# Side-chain swaps in a minibinder against a lipocalin-like protein

The target was a lipocalin-like domain-containing protein from Pseudomonadota, possibly just one domain of it: MSANLFTGTWRIVWMSAWDQDYVDMEVPGHVTFETARSGRFQFGLVQGQMDCRRQGRRVDFTWEGADEGDEMSGRGIAEIVDGELHGHLYIHLGDYSAFRAVRRSVATDKDGTGL

The starting minibinder had 65 residues: DARSRRLRKQMRRIVKHIARRRAAGDLSPEELRKLLKILSNIFLKFVEHNFGEEAARRAEAALDQ

The predicted pose of the binder on its target:
């Protein structure tokens, strides 16, 4: 029952650490699960590539990327609750944020995908 | 307090981003306008949080000119 539960793009609608205007400053904040083990996200100027482990309605991941030109990495977890993505993002030696995201049902605004 | 610190950090990061993009020659007028709008929105939240709704309305009017 976990197949395809995560796959696709989820629009970040809230983060505990950052205001939504900030989250969406470059592109609409999002988390995209590509394969069972891979995905990517962006919020504000932070872009990350995820290495995922899916189990049921839960995914654990590590990630690496950058805040613009400043390299970053970390970990996170997310689960699907009532059709929403509820997650926790940790920046290694840095900030933490909870987040909520909803499945994108229309053309995506993110870079490199069809609109 | 924590809210004020988060708002200041966000504003500082936006200003740093603008400075980096300008120095690199990688900031169009349209992009600058969008970033300045976001910066002003966060600034108004900072003003409201620290000085109240009336102060925020006055600041907003001044920014709109």
């Amino acid at each position: 029952m976990s197949a395809n539960l995560f796959t696709g793009t989820w629009r970040i609608v809230w983060m505990s650490a950052w205001d939504q205007d900030y989250v969406d400053m470059e592109v609409p904040g999002h988390v995209t699960f590509e394969t069972a083990r891979s995905g990517r996200f962006q919020f504000g100027l932070v872009q990350g590539q995820m290495d995922c482990r899916r189990q049921g309605r839960r995914v654990d991941f590590t990630w690496e990327g950058a805040d613009e030109g400043d390299e970053m990495s970390g970990r996170g977890i997310a689960e699907i609750v009532d059709g929403e993505l509820h997650g926790h993002l940790y920046i290694h030696l840095g900030d933490y944020s909870a987040f909520r995201a909803v499945r994108r049902s229309v053309a995506t605004d993110k870079d490199g995908t069809g609109l | 307090d924590a809210r004020s610190r988060r708002l200041r950090k966000q504003m500082r990061r936006i200003v740093k981003h603008i400075a980096r993009r300008r120095a690199a020659g990688d900031l169009s007028p349209e992009e600058l306008r969008k970033l300045l709008k976001i910066l002003s929105n966060i600034f108004l939240k900072f003003v409201e949080h620290n000085f109240g709704e009336e102060a925020a309305r006055r600041a907003e009017a001044a920014l709109d000119q």

The site combined hydrophobic and acidic chemistry. On the target, Trp18, Met25 and Leu45 in loops and Tyr22 in a helix offered nonpolar surface. The negative charge came from loop residues Asp19, Glu26 and Glu68, helical Asp21, and strand residues Asp67, Asp70 and Asp95. The starting binder met this surface mostly with helix 1, which was rich in arginine and lysine, while helix 2 added hydrophobic contacts.

All structures and outcomes here were computed, and none was measured in an assay. Each design was made from the best one so far, which I call the incumbent.

## R21P

Relative to the starting binder, R21P was predicted to be detrimental to binding. The binder's Arg21, in helix 1, had only grazed target Glu26, and proline made no lasting contact. New helix 2 contacts, from Lys34 to target Met25 and Ile38 to target Tyr22, did not compensate. With so little lost directly, I suspect the backbone: proline lacks the amide hydrogen that helical hydrogen bonding needs. The starting binder remained the incumbent.

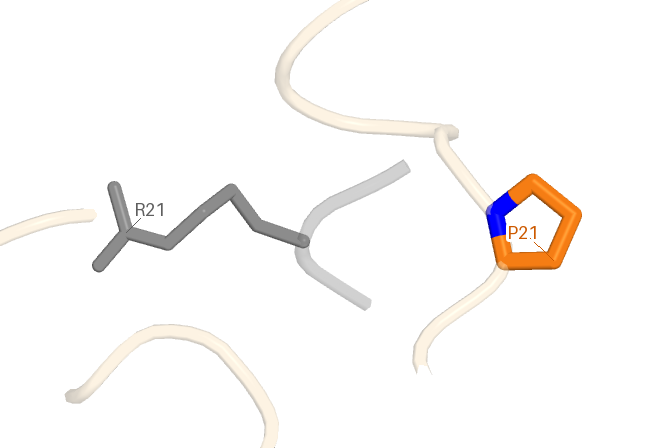
R21P with the old binder overlaid on the new pose, the old side chain gray and the new one orange; target residues, blue in close-ups, are too distant to appear here. The close-ups each come from a single predicted structure, whose polar contacts are dashed; only those that persist from model to model count as bonds in the text.

## K9L

With K9L applied, modelled binding strengthened, and this design became the incumbent. Lys9 in binder helix 1 had formed a salt bridge with target Asp95, whereas leucine had no steady partner. The binder's Arg6 left target Ala17 and took over Asp95, and its Lys16 settled against target Glu68, hydrogen bonding to the backbone. Meanwhile, binder Gln10 lost touch with target Trp18, as did binder Arg13 with target Leu45. The benefit was probably indirect, arising from how the neighbors rearranged.

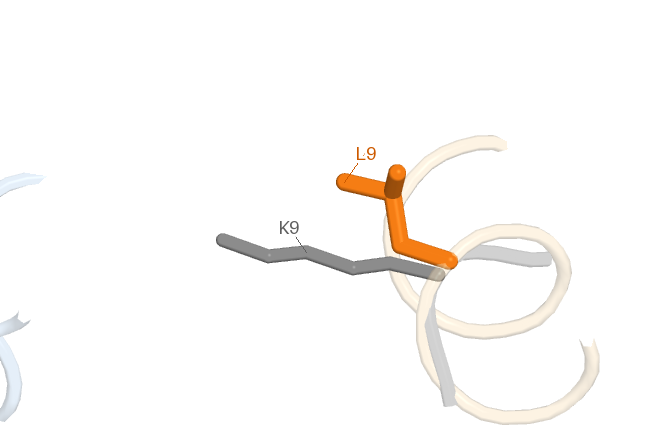
K9L with the old binder overlaid on the new pose, and no target residue near enough to draw.

## R13L, I14V and K34R

The swaps R13L, I14V and K34R went in together, and predicted affinity fell sharply. In binder helix 1, Arg13 had lain against target Asp67, Glu68 and Asp70, forming salt bridges with the aspartates. Leucine only rested against Asp67. The binder's Val14 touched target Tyr22 and Met25 as isoleucine had, and Arg34 in helix 2 gained a hydrogen bond to the backbone of target Met25.

Position 13 lost the most and is my main suspect, although this design could not separate the swaps. None was kept.

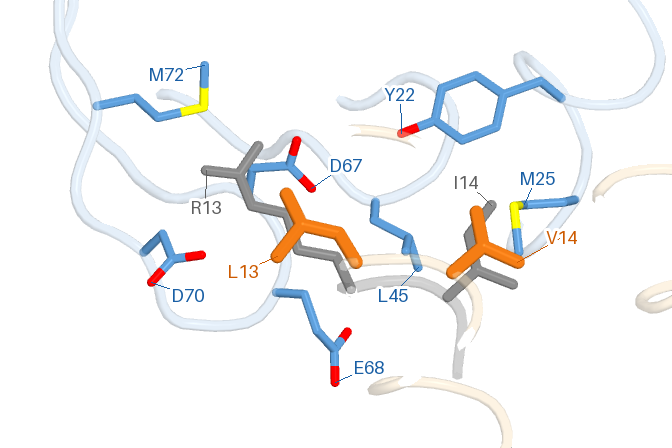
R13L and I14V among target Tyr22, Met25, Leu45, Asp67, Glu68, Asp70 and Met72.

## I42L

The prediction for I42L was that binding stayed about the same. In the incumbent, Ile42 of helix 2 had no persistent target contact, while leucine reached target Asp19. A hydrocarbon has little to offer a carboxylate, which may be why the extra contact made no clear difference. The K9L design stayed on as incumbent.

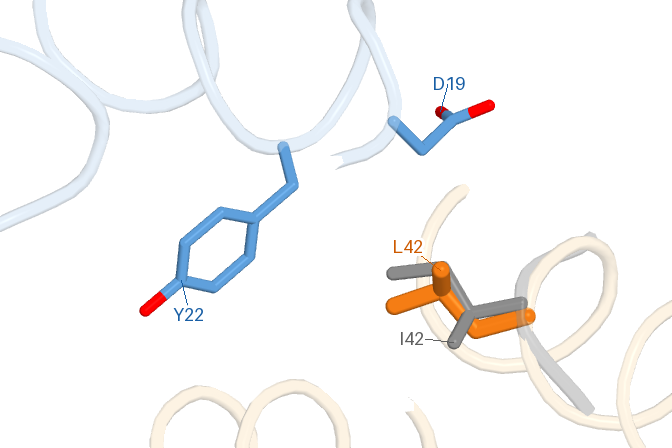
I42L near target Asp19 and Tyr22, with the old binder superimposed on the new pose.

## I38V

With I38V in place, the binder was expected to hold the target about as well as before. Valine, at this helix 2 position, preserved isoleucine's contacts with target Asp21, Tyr22 and Met25. The binder's Lys34 also came to lie against Met25 and hydrogen bond to its backbone. The patch apparently tolerated a slightly smaller branched side chain, but the swap was not carried forward.

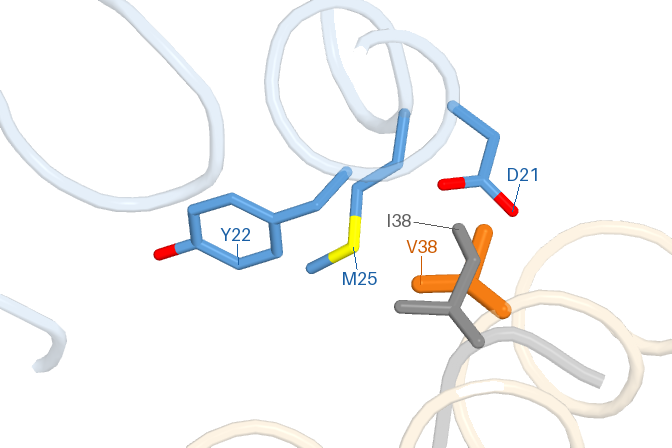
I38V beside target Asp21, Tyr22 and Met25.

## Q10N

Against the incumbent, Q10N was predicted to be severely detrimental. Gln10 in binder helix 1 had rested on target Tyr22, and with asparagine the binder could not be placed reliably at all. The swap kept the amide and removed a single methylene. Shorter reach or asparagine's weaker helix preference could have mattered, but there were no trustworthy new contacts to check. Gln10 stayed.

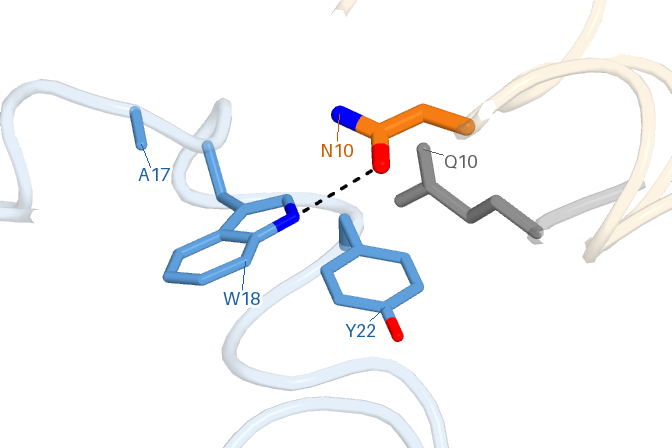
Q10N with target Ala17, Trp18 and Tyr22.

## Q10W, R13V and K16N

When Q10W, R13V and K16N were applied, computed binding weakened drastically, and the design was dropped. These helix 1 positions had all been engaged: Gln10 with target Tyr22, Arg13 with target Asp67, Glu68 and Asp70, and Lys16 with target Glu68. Afterward, no dependable binding arrangement emerged. Adding a bulky ring while removing positive charge opposite an acidic patch was plausibly too disruptive, though no single swap can be blamed.

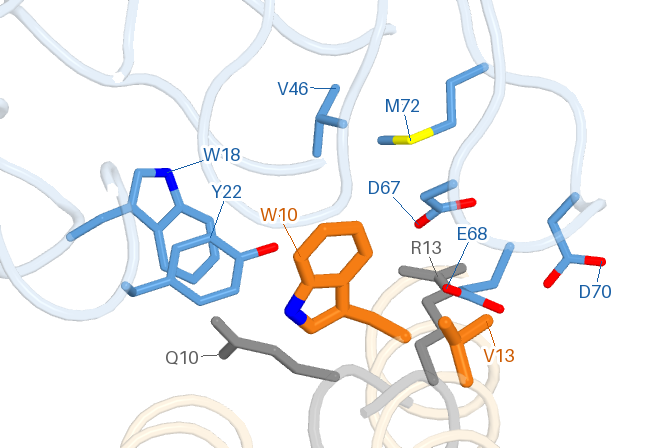
R13V and Q10W amid target residues including Trp18, Tyr22, Asp67, Glu68 and Asp70.

## R6N

The binder was next modified by R6N, and its predicted affinity fell. Arg6 in helix 1 had been salt-bridged to target Asp95, whereas asparagine merely brushed target Ala17. Binder Arg3 and Gln10 picked up interactions around target Trp18 and Asp19, but binder Arg13 lost part of its hold on the acidic patch, including its bridge to target Asp70. A short, neutral side chain seemingly could not stand in for arginine, which was retained.

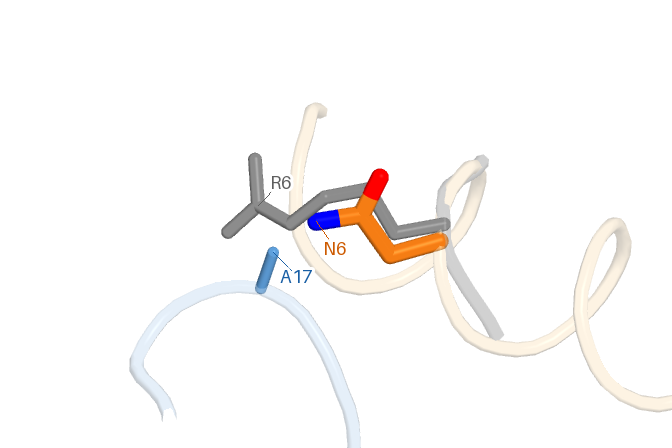
R6N next to target Ala17, with the old binder overlaid on the new pose.

## H17P

For H17P, the forecast was much weaker binding. The binder's His17 had hydrogen bonded to target Glu26 and Glu68 and leaned against Leu45 and Glu68. With proline, the binder's position on the target became uncertain. The swap removed the hydrogen-bonding ring and probably also distorted helix 1, which carried most of the interface. The incumbent was unchanged.

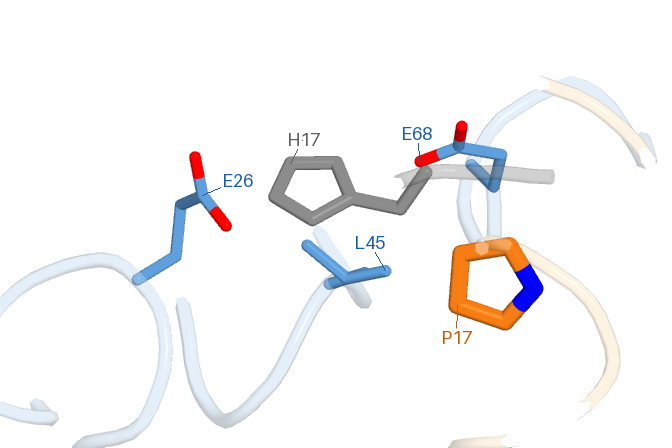
H17P with target Glu26, Leu45 and Glu68.

## L9Q, R13K and I42L

With L9Q, R13K and I42L in place, the binder was expected to bind better, and all three passed into the new incumbent. In helix 1, Gln9 just skimmed target Asp95. Lys13 kept the salt bridges to target Asp67 and Asp70, but lay against target Tyr22 instead of along the acidic residues. In helix 2, Leu42 again met target Asp19. Elsewhere, binder Gln10 regained target Trp18 and binder Ile38 lost target Tyr22.

I42L alone had been about neutral, which hints at the helix 1 swaps or the combination as the source of the gain.

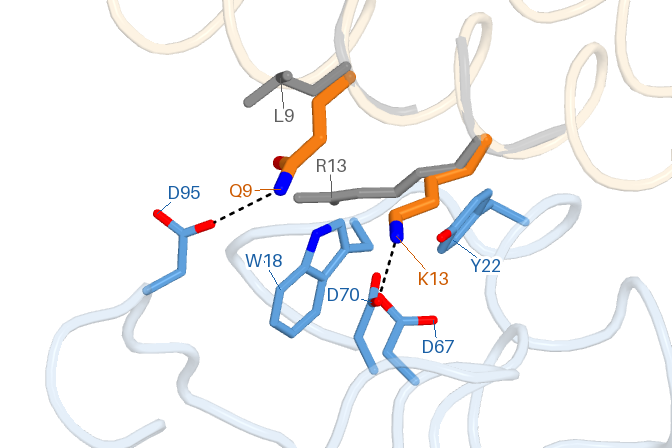
R13K and L9Q with target Trp18, Tyr22, Asp67, Asp70 and Asp95, the old binder superimposed on the new pose.

## H17L

Relative to that incumbent, H17L was predicted to be beneficial, and it was carried forward. Leucine gave up histidine's hydrogen bonds to target Glu26 and Glu68 and its contact with Met25, yet stayed against Leu45 and Glu68. Other binder residues gained partners: Arg6 met target Trp18, Lys13 met target Glu68, and Lys45 formed a salt bridge with target Asp21. In exchange, binder Ile14 left target Tyr22, and binder Ile38 and Asn41 left Asp21.

Surface hydrogen bonds compete with water and often contribute little net energy. My reading is that a helix-friendly, nonpolar side chain beside target Leu45 was worth more.

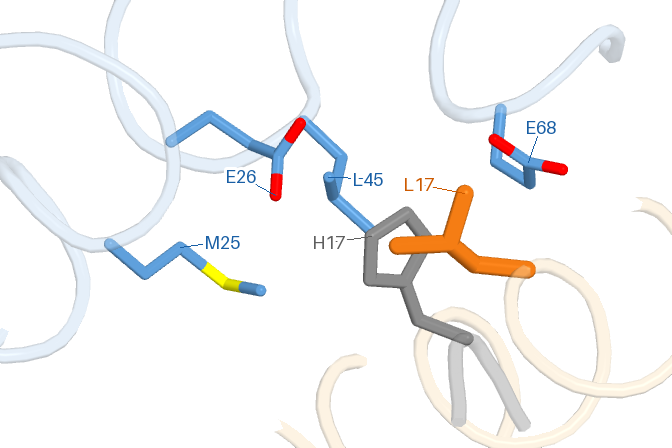
H17L among target Met25, Glu26, Leu45 and Glu68.

## K13M

When K13M was applied, modelled binding was essentially unchanged. The binder's Lys13 had a salt bridge to target Asp70 and a hydrogen bond to the Asp67 backbone. Methionine lost those but still lay along target Asp67 and Glu68. This suggests that a long, flexible side chain could serve here without a charge, perhaps because nearby binder lysines and arginines already supplied enough. The incumbent kept Lys13.

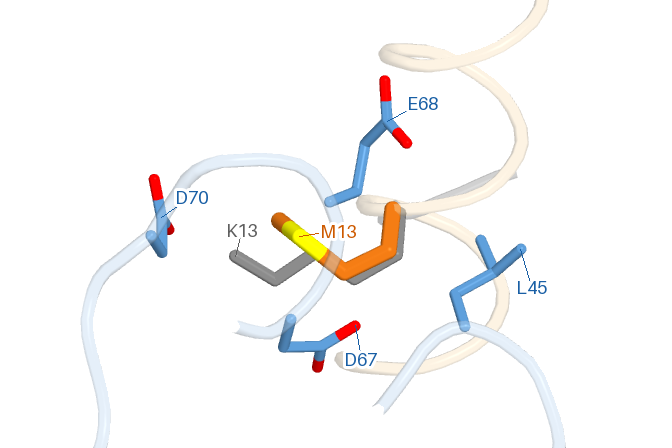
K13M beside target Leu45, Asp67, Glu68 and Asp70.

## K13L

The same position then received K13L, and predicted affinity dropped steeply. Where lysine had engaged target Asp67, Glu68 and Asp70, leucine left the binder without a credible placement. Lost charge alone is a poor explanation, since methionine was also neutral. More likely, the shorter, branched leucine fitted badly, which agrees with the poor showing of the earlier designs containing Leu13 or Val13. The swap was discarded.

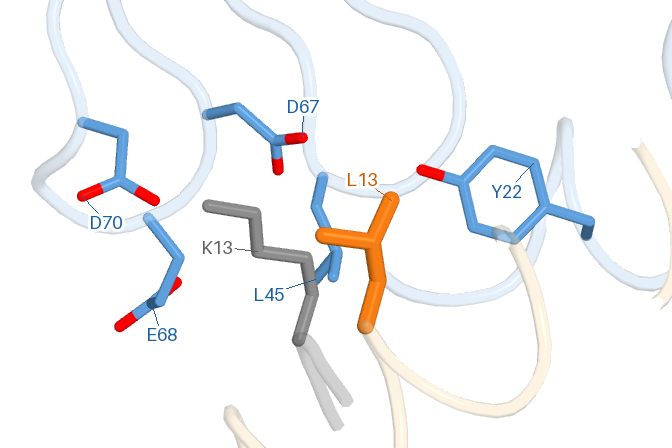
K13L with target Tyr22, Leu45, Asp67, Glu68 and Asp70.

## R6W

The prediction for R6W was far weaker binding. In the incumbent, Arg6 lay against target Ala17, Trp18 and Asp95, with a hydrogen bond to the Ala17 backbone and a salt bridge to Asp95. Tryptophan touched target Trp18, Val46, Met72, Ile91 and Asp95 but made neither polar link.

The binder also moved. Its Arg3 switched from target Asp19 to Asp95, its Arg5 lost Asp95, and its Gln10 lost Trp18. The added hydrophobic contact apparently did not repay the disrupted polar network, and Arg6 stayed.

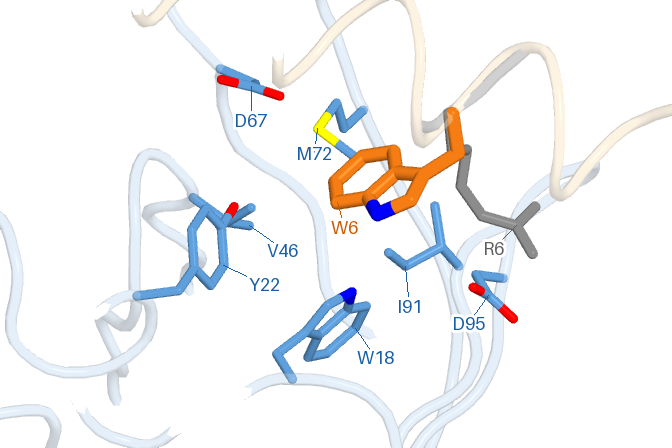
R6W among target residues including Trp18, Val46, Met72, Ile91 and Asp95, with the old binder overlaid on the new pose.

## R6K

With R6K in place, the binder was expected to bind less well. Lysine preserved the salt bridge to target Asp95 but not the contacts with Ala17 and Trp18. As the binder repositioned, its Gln10 hydrogen bonded to target Asp19, its Lys13 traded contacts with target Asp67 for Tyr22, and its Arg5 lost Asp95. Charge alone thus seemed insufficient. Arginine's longer reach and broad guanidinium group probably let it serve several partners at once, and it remained in the incumbent.

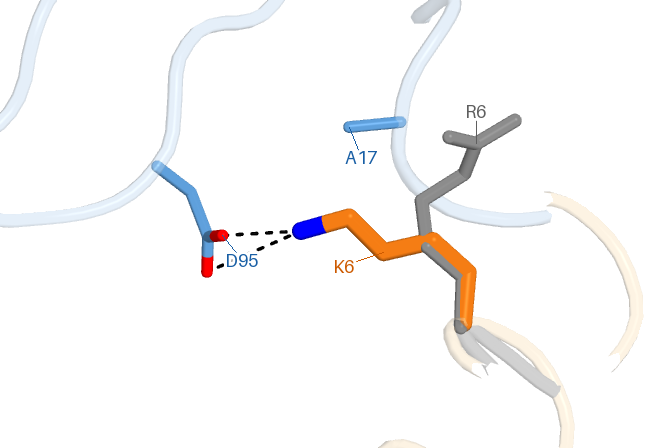
R6K near target Ala17 and Asp95, with the old binder superimposed on the new pose.

## K45R

Compared with the incumbent, K45R was predicted to be detrimental. Lys45 in binder helix 2 had formed salt bridges with target Asp19 and Asp21. Arginine kept them and also rested against Asp19, so the contacts do not explain the decline. Lys45 was retained.

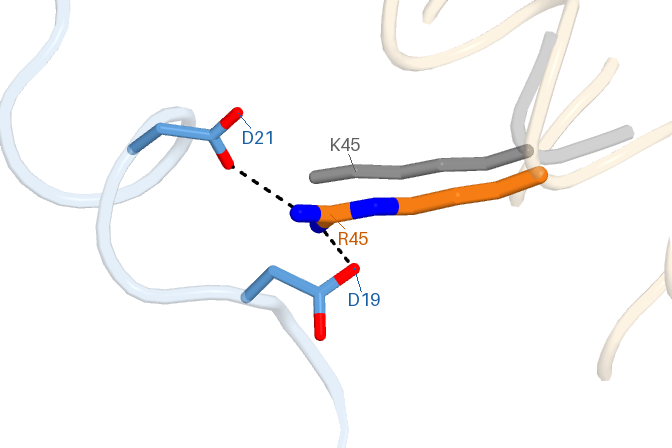
K45R beside target Asp19 and Asp21.

## L17A, R21M and I38P

When L17A, R21M and I38P were applied, computed binding weakened, and the incumbent stood. In binder helix 1, Ala17 kept target Leu45 but lost Glu68, and Met21 gave up arginine's salt bridge to target Glu26. In helix 2, Pro38 touched target Asp21 and Tyr22 as well as the original partner, Met25.

The binder settled differently, with its Arg20 taking over Glu26 while its Arg3, Arg5 and Arg6 lost polar links to the target. A smaller side chain, a lost charge and a helical proline could each have contributed.

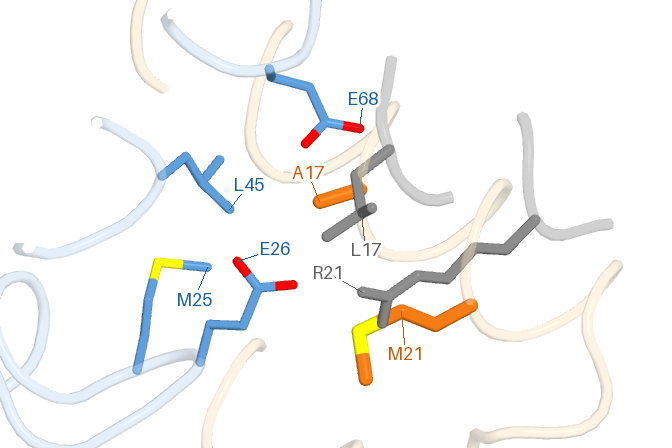
L17A and R21M with target Met25, Glu26, Leu45 and Glu68.

## What this target wants from a binder

The best design overall was the incumbent established by H17L: DARSRRLRQQMRKIVKLIARRRAAGDLSPEELRKLLKILSNLFLKFVEHNFGEEAARRAEAALDQ

It differed from the start by K9Q, R13K, H17L and I42L, and was predicted to bind far better, with a confidently modelled interface.

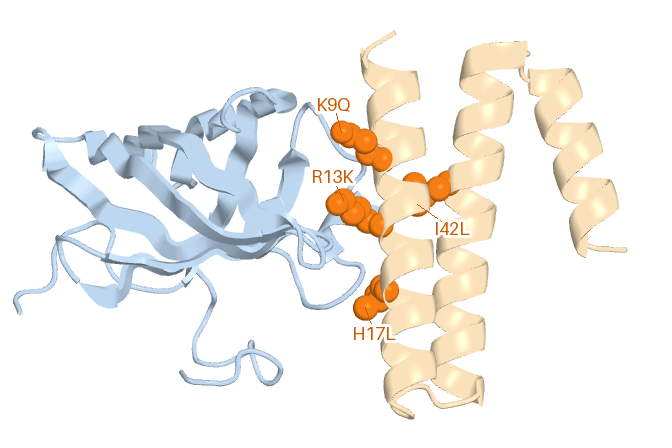
The whole final complex, with the target pale blue, the binder pale orange, and side chains that differ from the start as orange spheres.

The predictions favored positive binder side chains spread across the target's acids. On helix 1, Arg3 paired with target Asp19, Arg5 and Arg6 with Asp95, Lys13 and Lys16 with Asp70, Arg20 with Glu68, and Arg21 with Glu26. On helix 2, Lys45 bridged target Asp19 and Asp21. Arginine and lysine were not interchangeable: binder position 6 preferred arginine over lysine, asparagine and tryptophan, while position 45 preferred lysine over arginine. Position 13 seemed to need a long, unbranched side chain more than a charge.

Over the nonpolar surface, the predictions favored binder Gln10 against target Trp18 and Tyr22, and binder Leu17 against target Leu45. The binder's Ile14 and Ile38 covered target Met25, with valine tolerated at 38. Binder positions 9 and 42 accepted changes and made no steady contact in the final complex.

They argued against proline in the binder's helices, asparagine at position 10, and shorter, branched side chains at position 13, especially leucine.